Mutating a nanobody against a GNAT-family N-acyltransferase

The starting design was a nanobody (VHH) modelled against a predicted GNAT-family N-acyltransferase from Eubacteriales, with all three of its CDR loops touching the target. Nothing was measured in a laboratory: structures and outcomes alike were computed.

Target sequence, possibly one domain of the protein: MFEFKITDTATDDSKFIRFTVFCDEQGVQKSHEIDELDDNKEAKHIVMYDNGKPIATSRFYKEHGDTWHAGRIAVLKEYRGTGCGRKVLEKAEEEMKKLGAKESFISAQTQAQGFYEALGYKAYGDVYPEEDIPHIAMKKEL

Starting nanobody: EVQLVESGGGVVQPGGSLRLSCVASRIDYTISRMAWYRQTPGNQRDWLATIGKFGKTDYADSVKGRFTVSRDNAKNTVYLQMNSLRPEDTALYYCRDIVYNYWGQGTLVTVSS

Co-folded model of the target and the binder:
């Protein structure tokens, strides 16, 4: 049974998933992974659970006007390829729409570009590095 | 339409410093995820630095430790402080709003004796 929890700050569960995926697997330094959005209440944080186990997370905040920013999208390795990433991002999009969003922006790792394209995001602009990982800007009308 | 306007370019000797500014033209627009690029004739634009809405920064290895990107949200402005300048830093410098893909016109920096 999948459940979602939404909080105004990052939780131990959301940080666990982010550290596992971004730090342990991808090499981001832990001090760079945590930022002020994790505790300043500007963002909403989503954790997806499978029978109480935290398995996926996302984070979103208002960028400017009707454009909102989704990010920190991570799925534990054993749950990849099963639709969990789609569900946790769609939950973020649903919540952003309730708050007035008309457009979702993601700074996407290029290795994940196909995942976001399948979900209706379109890439634009140049590739740029972030934490030494190549990224591309992507957006979707909500 | 939003215009980004760079300024602060000029001629400087090796080892010198310059501070570039990039300001947005519209009052109803707030700069978002901002980046600095540079371009030499016949080459593609090179990414140098990015600063997020809340101040997180990333730098290219070629400028890390010499350049510092910062922002002043009250002035809707992003800055690039360039120290220990080298002749190979000579280029046209651009700012960009990554979220909306707006570009400035560029400001020229020349490092020469």
């Amino acid at each position: 049974m999948f459940e979602f929890k939404i909080t105004d700050t990052a939780t131990d569960d959301s940080k666990f998933i982010r550290f596992t995926v971004f730090c342990d697997e991808q090499g981001v330094q832990k001090s760079h992974e945590i930022d002020e959005l994790d505790d300043n209440k500007e963002a909403k944080h989503i954790v997806m659970y499978d029978n109480g186990k935290p398995i996926a997370t996302s984070r979103f905040y208002k960028e400017h006007g009707d454009t909102w920013h989704a990010g920190r999208i991570a799925v534990l390795k054993e749950y990849r390829g099963t639709g969990c990433g789609r569900k946790v991002l769609e939950k973020a999009e649903e919540e952003m729409k309730k708050l007035g969003a008309k457009e979702s922006f993601i700074s996407a790792q290029t290795q994940a570009q196909g995942f976001y394209e399948a979900l209706g995001y379109k890439a634009y602009g140049d590739v740029y590095p972030e934490e030494d990982i190549p990224h591309i800007a992507m957006k979707k009308e909500l | 339409e939003v215009q980004l306007v760079e300024s602060g370019g000029g001629v400087v000797q090796p080892g010198g410093s310059l501070r570039l500014s990039c300001v947005a033209s519209r009052i109803d627009y707030t700069i978002s995820r901002m980046a600095w690029y540079r371009q030499t004739p016949g080459n593609q634009r090179d990414w140098l630095a990015t600063i997020g809405k809340f101040g997180k920064t990333d730098y290219a290895d070629s400028v890390k430790g010499r350049f510092t990107v910062s922002r002043d949200n009250a002035k809707n402005t992003v800055y690039l402080q360039m120290n220990s300048l080298r002749p190979e830093d000579t280029a046209l410098y651009y700012c960009r709003d990554i979220v909306y893909n707006y570009w400035g016109q560029g400001t020229l920096v020349t490092v020469s004796s």

Residues are numbered sequentially along each chain, not by an antibody convention. In CDR1, Thr30 and Ser32 rested on the target's strand residues His64 and Glu63, while Arg33 formed a salt bridge with Glu130. In CDR2, Lys53 hydrogen-bonded to the backbone of that same strand, Phe54 lay against the target's Glu36, Leu37, Glu42 and Tyr61, and Lys56 paired with its Glu131. CDR3 spanned the target from His64 across Phe105 to Tyr124 and Tyr128. Each variant was made from the best design so far, called the parent, and compared with it.

Variant 1. The mutation G52T replaced a CDR2 glycine that had no lasting contact with the target. The variant ranked higher and became the parent. Thr52 made no lasting contact either, so the interface offered no explanation. A β-branched residue allows the backbone less freedom than glycine does, and it may have steadied the loop carrying Lys53 and Phe54.

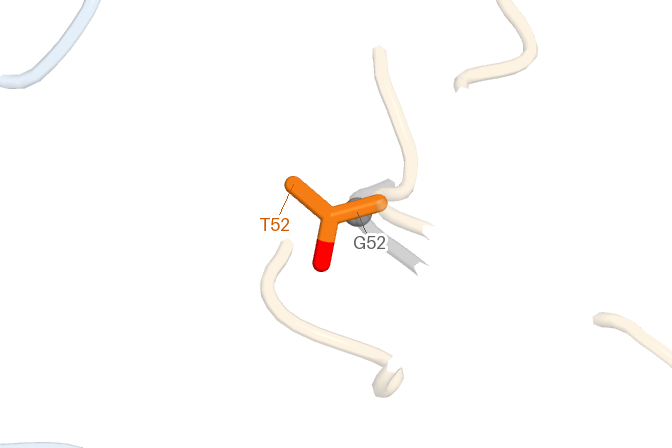
G52T, with the old side chain in gray and the new one in orange; target residues, blue in the close-ups, are too distant to appear here. These views use one predicted model apiece and draw its polar contacts as dashes; the text follows the consensus of the predictions, so the two can differ.

Variant 2. Y29W enlarged a CDR1 tyrosine that only grazed the target's His64. The variant scored level with the parent and was set aside. Trp29 did pack against His64, but the binder's Trp47 lost contact with Tyr128, and its Ile98 lost both its packing on Phe105 and a backbone hydrogen bond to Tyr124. These changes may have offset one another.

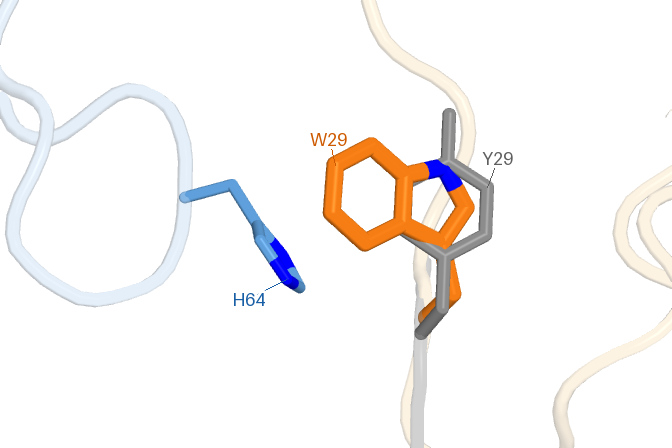
Y29W beside the target's His64.

Variant 3. Y29H and R96H were made together. Tyr29 had brushed His64, and Arg96, in CDR3, had lightly touched the target's loop from Tyr124 to Asp126. The result was a predicted gain, and both mutations were carried forward. Neither histidine held a contact with the target, so no new interaction accounted for the gain, and this variant alone could not apportion it.

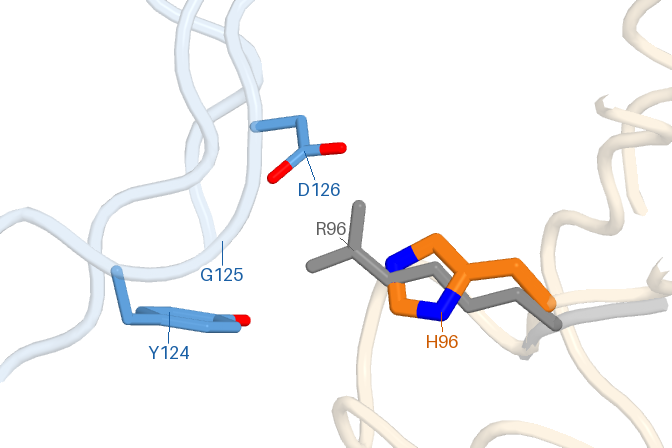
R96H with target residues Tyr124, Gly125 and Asp126.

Variant 4. H29Y and H96R reversed those two mutations, and K56R was added in CDR2. The histidines had been free of the target, while Lys56 in this parent hydrogen-bonded to the backbone of the target's His32, close to the likewise positive Arg72. The variant scored below the parent, which was retained. Arg56 packed against Glu131 and formed a salt bridge with it, while Tyr29 and Arg96 made only glancing contacts. An added salt bridge was evidently no guarantee of a better design.

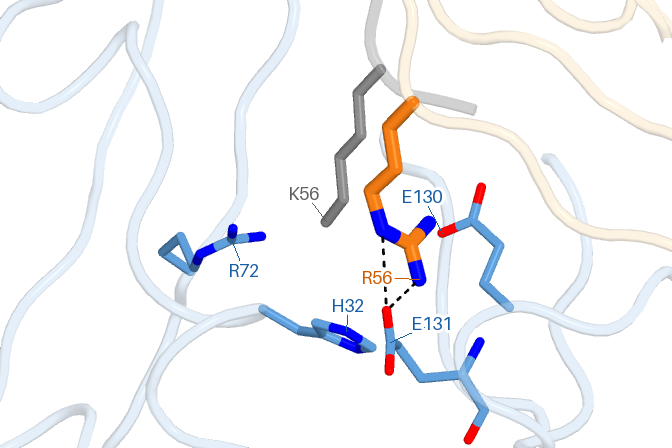
K56R among the target's His32, Arg72, Glu130 and Glu131.

Variant 5. S32V, D58E and N101D altered one residue in each CDR. Ser32 had packed on Glu63, Asp58 had hydrogen-bonded to the backbone of Glu131 despite their like charges, and Asn101 had rested on Tyr124. This variant was expected to be a weaker binder and was dropped. The old contacts persisted, Val32 reached His64, and Glu58 reached Glu130. The binder's Tyr37 and Trp103 also met Asp126, although Phe54 left Glu42. Extra negative charge facing an acidic surface may have been costly, but no single mutation could be blamed.

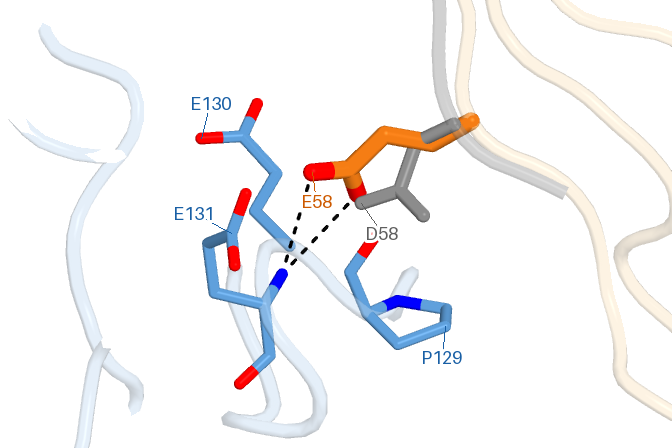
D58E next to the target's Pro129, Glu130 and Glu131.

Variant 6. D58F put an aromatic ring in place of the CDR2 aspartate that hydrogen-bonded to Glu131. The ranking was essentially unchanged, and the parent stood. Phe58 packed on Glu130 and Glu131. New packing and relief from charge repulsion plausibly made up for the lost hydrogen bond.

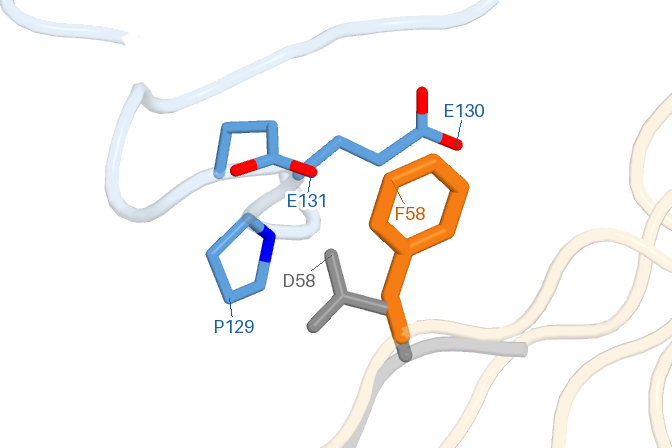
D58F with Pro129, Glu130 and Glu131 of the target.

Variant 7. H29Y, on its own, restored tyrosine at a CDR1 position where histidine had no persistent contact. It brought neither a predicted gain nor a loss and was not kept. Tyr29 also stayed clear of the target. With histidine, tyrosine and tryptophan all performing similarly here, R96H became the likelier source of the gain in variant 3.

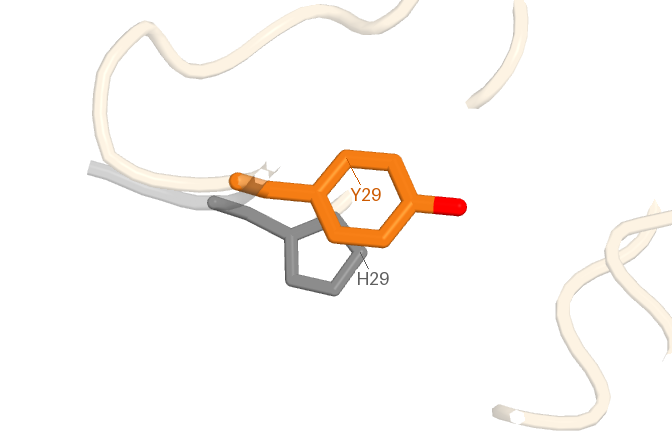
H29Y, with no target residue near enough to be drawn.

Variant 8. K56Y removed the CDR2 lysine that bonded to the backbone of the target's His32 near Arg72. The mutation was predicted to weaken binding and was rejected. Tyr56 found no stable partner, the binder's Phe54 lost contact with Glu36, and its Val99 lost a backbone hydrogen bond to Lys139. A flexible, positive side chain probably suited this largely acidic neighborhood better than a rigid, neutral ring.

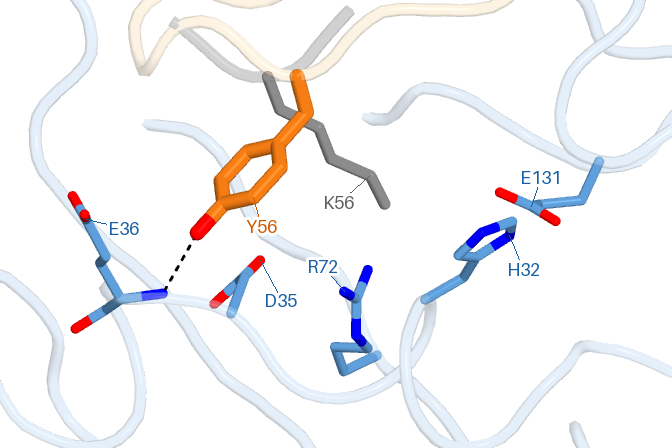
K56Y near the target's His32, Asp35, Glu36, Arg72 and Glu131.

Variant 9. K56R, alone this time, changed the same lysine beside the target's His32 and Arg72. The variant ranked alongside the parent, so lysine stayed. Arg56 exchanged the backbone hydrogen bond for a salt bridge with Glu131, apparently an even trade that fitted a preference for positive charge. Since H29Y and K56R were each neutral, the loss in variant 4 pointed to the return of Arg96, though the contacts did not show why.

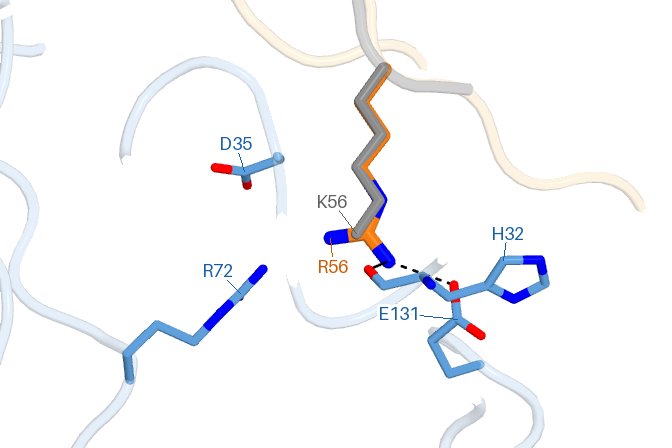
K56R with the target's His32, Asp35, Arg72 and Glu131.

Variant 10. S32Y in CDR1 was combined with Y100W and N101Y in CDR3. Ser32 had lain against Glu63 and Asn101 against Tyr124, while Tyr100 had packed on Thr67 and hydrogen-bonded to it and to the backbone of His64. The variant scored far below the parent and was discarded. The model could not place it reliably on the target, leaving no contacts to interpret. Three larger side chains may have overcrowded the interface.

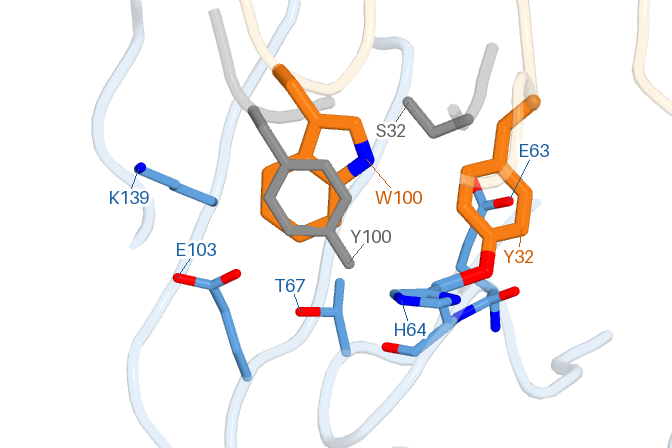
Y100W and S32Y with target residues including Glu63, His64, Thr67 and Lys139.

Variant 11. H29Y, T30S and R33Y all fell in CDR1. His29 had no regular partner, Thr30 had packed on His64, and Arg33 had formed the salt bridge with Glu130. The variant was expected to be a stronger binder and became the parent. Tyr29 grazed His64 and Ser30 kept the threonine's contact, while Tyr33 packed on Tyr128 and Glu130 and hydrogen-bonded to the latter. Tyrosine can cover an aromatic surface and still satisfy a carboxylate, which made R33Y a plausible contributor, although it was not tested alone.

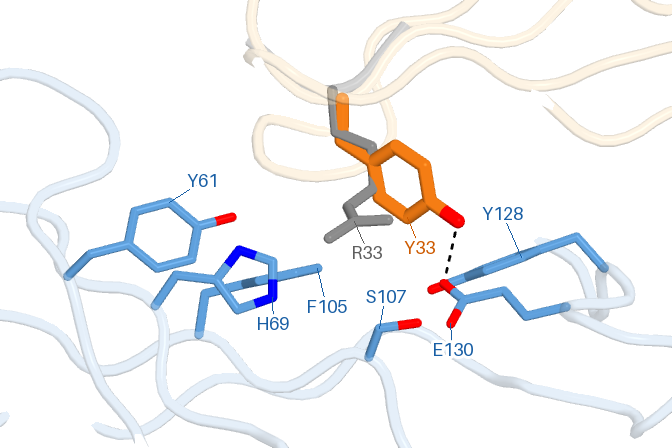
R33Y amid the target's Tyr61, His69, Phe105, Ser107, Tyr128 and Glu130.

Variant 12. S30N in CDR1 accompanied I98F and Y100T in CDR3. Ser30 had touched His64, Ile98 had packed on Phe105 and Tyr128, and Tyr100 had lain against His64 and Thr67, hydrogen-bonding to the His64 backbone. The combination ranked higher, and all three mutations were kept. Asn30 packed on His64 and added a backbone hydrogen bond to it. Phe98 packed on Tyr128 and made a backbone hydrogen bond to Tyr124, whereas Thr100 merely skimmed Lys139. The binder's Tyr33 shifted its packing from Tyr128 and Glu130 to His69 and Ser107. The two rings may have filled this aromatic patch better together, but the credit could not be divided among the mutations.

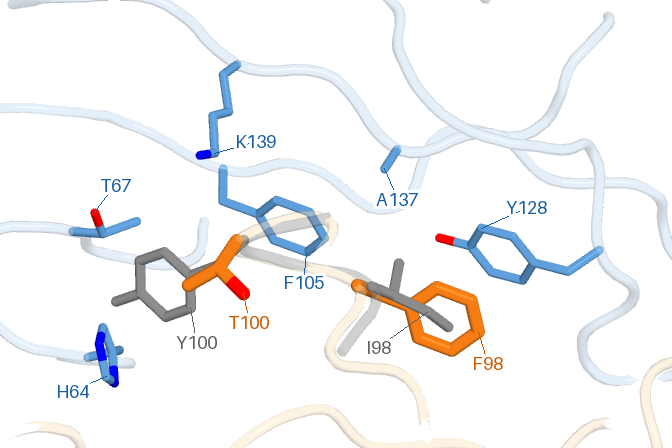
I98F and Y100T facing the target's His64, Thr67, Phe105, Tyr128, Ala137 and Lys139.

Variant 13. S32W, K56R and D58E changed the CDR1 serine resting on Glu63 and the two CDR2 residues bonded to the target's backbone at His32 and Glu131. A large predicted loss followed, and the parent remained. No dependable binding pose emerged. K56R had been harmless in an earlier parent, and both this variant and variant 10 put a large ring at binder position 32. Crowding against Glu63 was therefore a reasonable but unproven suspicion.

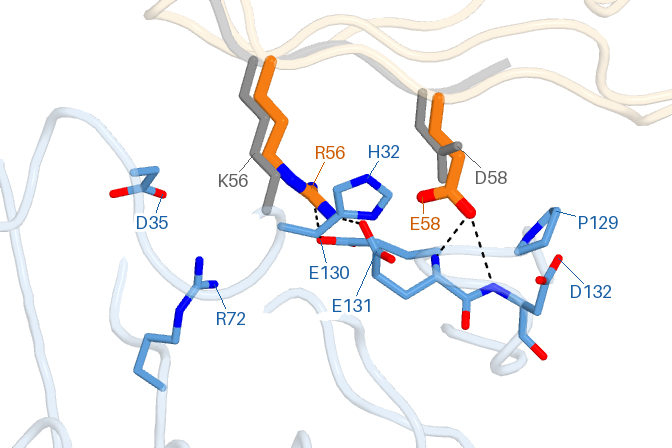
K56R and D58E near target residues His32, Asp35, Arg72 and Pro129 through Asp132.

Variant 14. Y33E in CDR1 was joined by F54V and K56G in CDR2. Tyr33 had packed on His69, Phe105 and Ser107 and hydrogen-bonded to Glu130. Phe54 had covered Leu37, Glu42 and Tyr61, and Lys56 had bonded to the target's His32. The variant ranked far lower and was not adopted. Its position on the target was too uncertain to analyze. Losing two rings and a positive charge, while placing a carboxylate near Glu130, probably removed several supports at once.

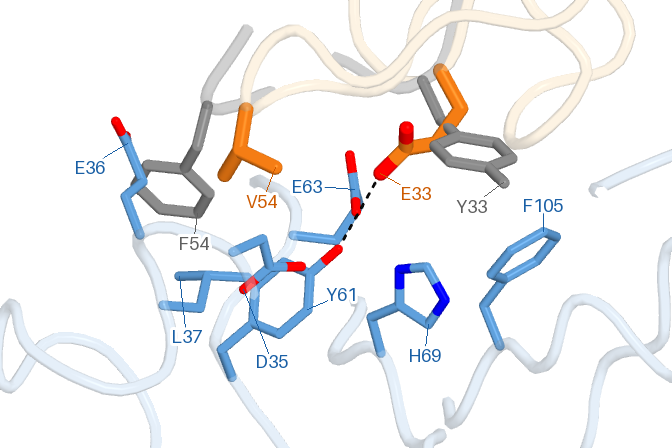
Y33E and F54V with the target's Asp35, Glu36, Leu37, Tyr61, Glu63, His69 and Phe105.

Variant 15. F98G removed the side chain of the CDR3 residue that packed on Tyr128 and hydrogen-bonded through its backbone to Tyr124. The mutation was predicted to weaken binding greatly, and the parent was kept. Gly98 preserved the hydrogen bond but lost the packing, and the binder's Tyr33 regained contact with Tyr128 without rescuing the design. Hydrophobic bulk therefore seemed important here, although glycine may also have loosened the loop.

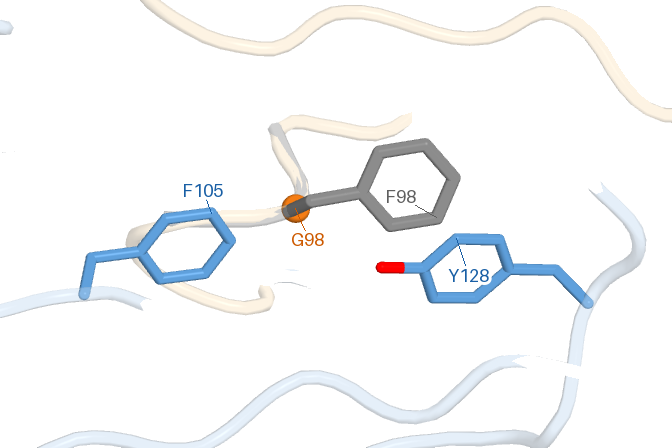
F98G beside the target's Phe105 and Tyr128.

Variant 12 was the best design overall and scored far above the start, with a confidently predicted interface. It differed from the starting nanobody by T30N, R33Y, G52T, R96H, I98F and Y100T.

Final nanobody: EVQLVESGGGVVQPGGSLRLSCVASRIDYNISYMAWYRQTPGNQRDWLATITKFGKTDYADSVKGRFTVSRDNAKNTVYLQMNSLRPEDTALYYCHDFVTNYWGQGTLVTVSS

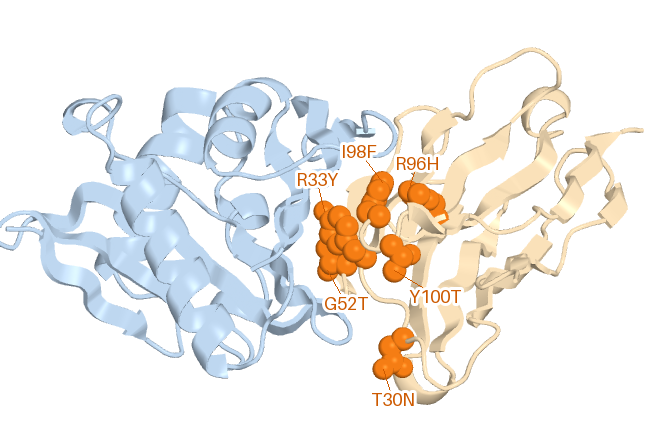
The whole final complex, with the target in pale blue, the binder in pale orange and the side chains that differ from the start as orange spheres.

For this target, the predictions favored a large hydrophobic side chain at binder position 98, against Tyr128, and a tyrosine at 33 that packed near His69 and Phe105 while hydrogen-bonding to Glu130. Lysine or arginine was preferred to tyrosine at 56. The best design also relied on contacts not tested singly: Phe54 over the target's Leu37 and Tyr61, Asn30 and Lys53 along its Lys62 to His64 strand, and Val99 against Phe105 with backbone bonds to Tyr124 and Lys139. Away from direct contact, threonine was favored over glycine at binder position 52 and, by inference, histidine over arginine at 96. Position 29 was tolerant, and 58 accepted aspartate or phenylalanine. The predictions argued most clearly against glycine at 98 and, from combined mutations only, against large rings at 32, added negative charge near the target's acidic residues, and stripping the rings from 33 and 54.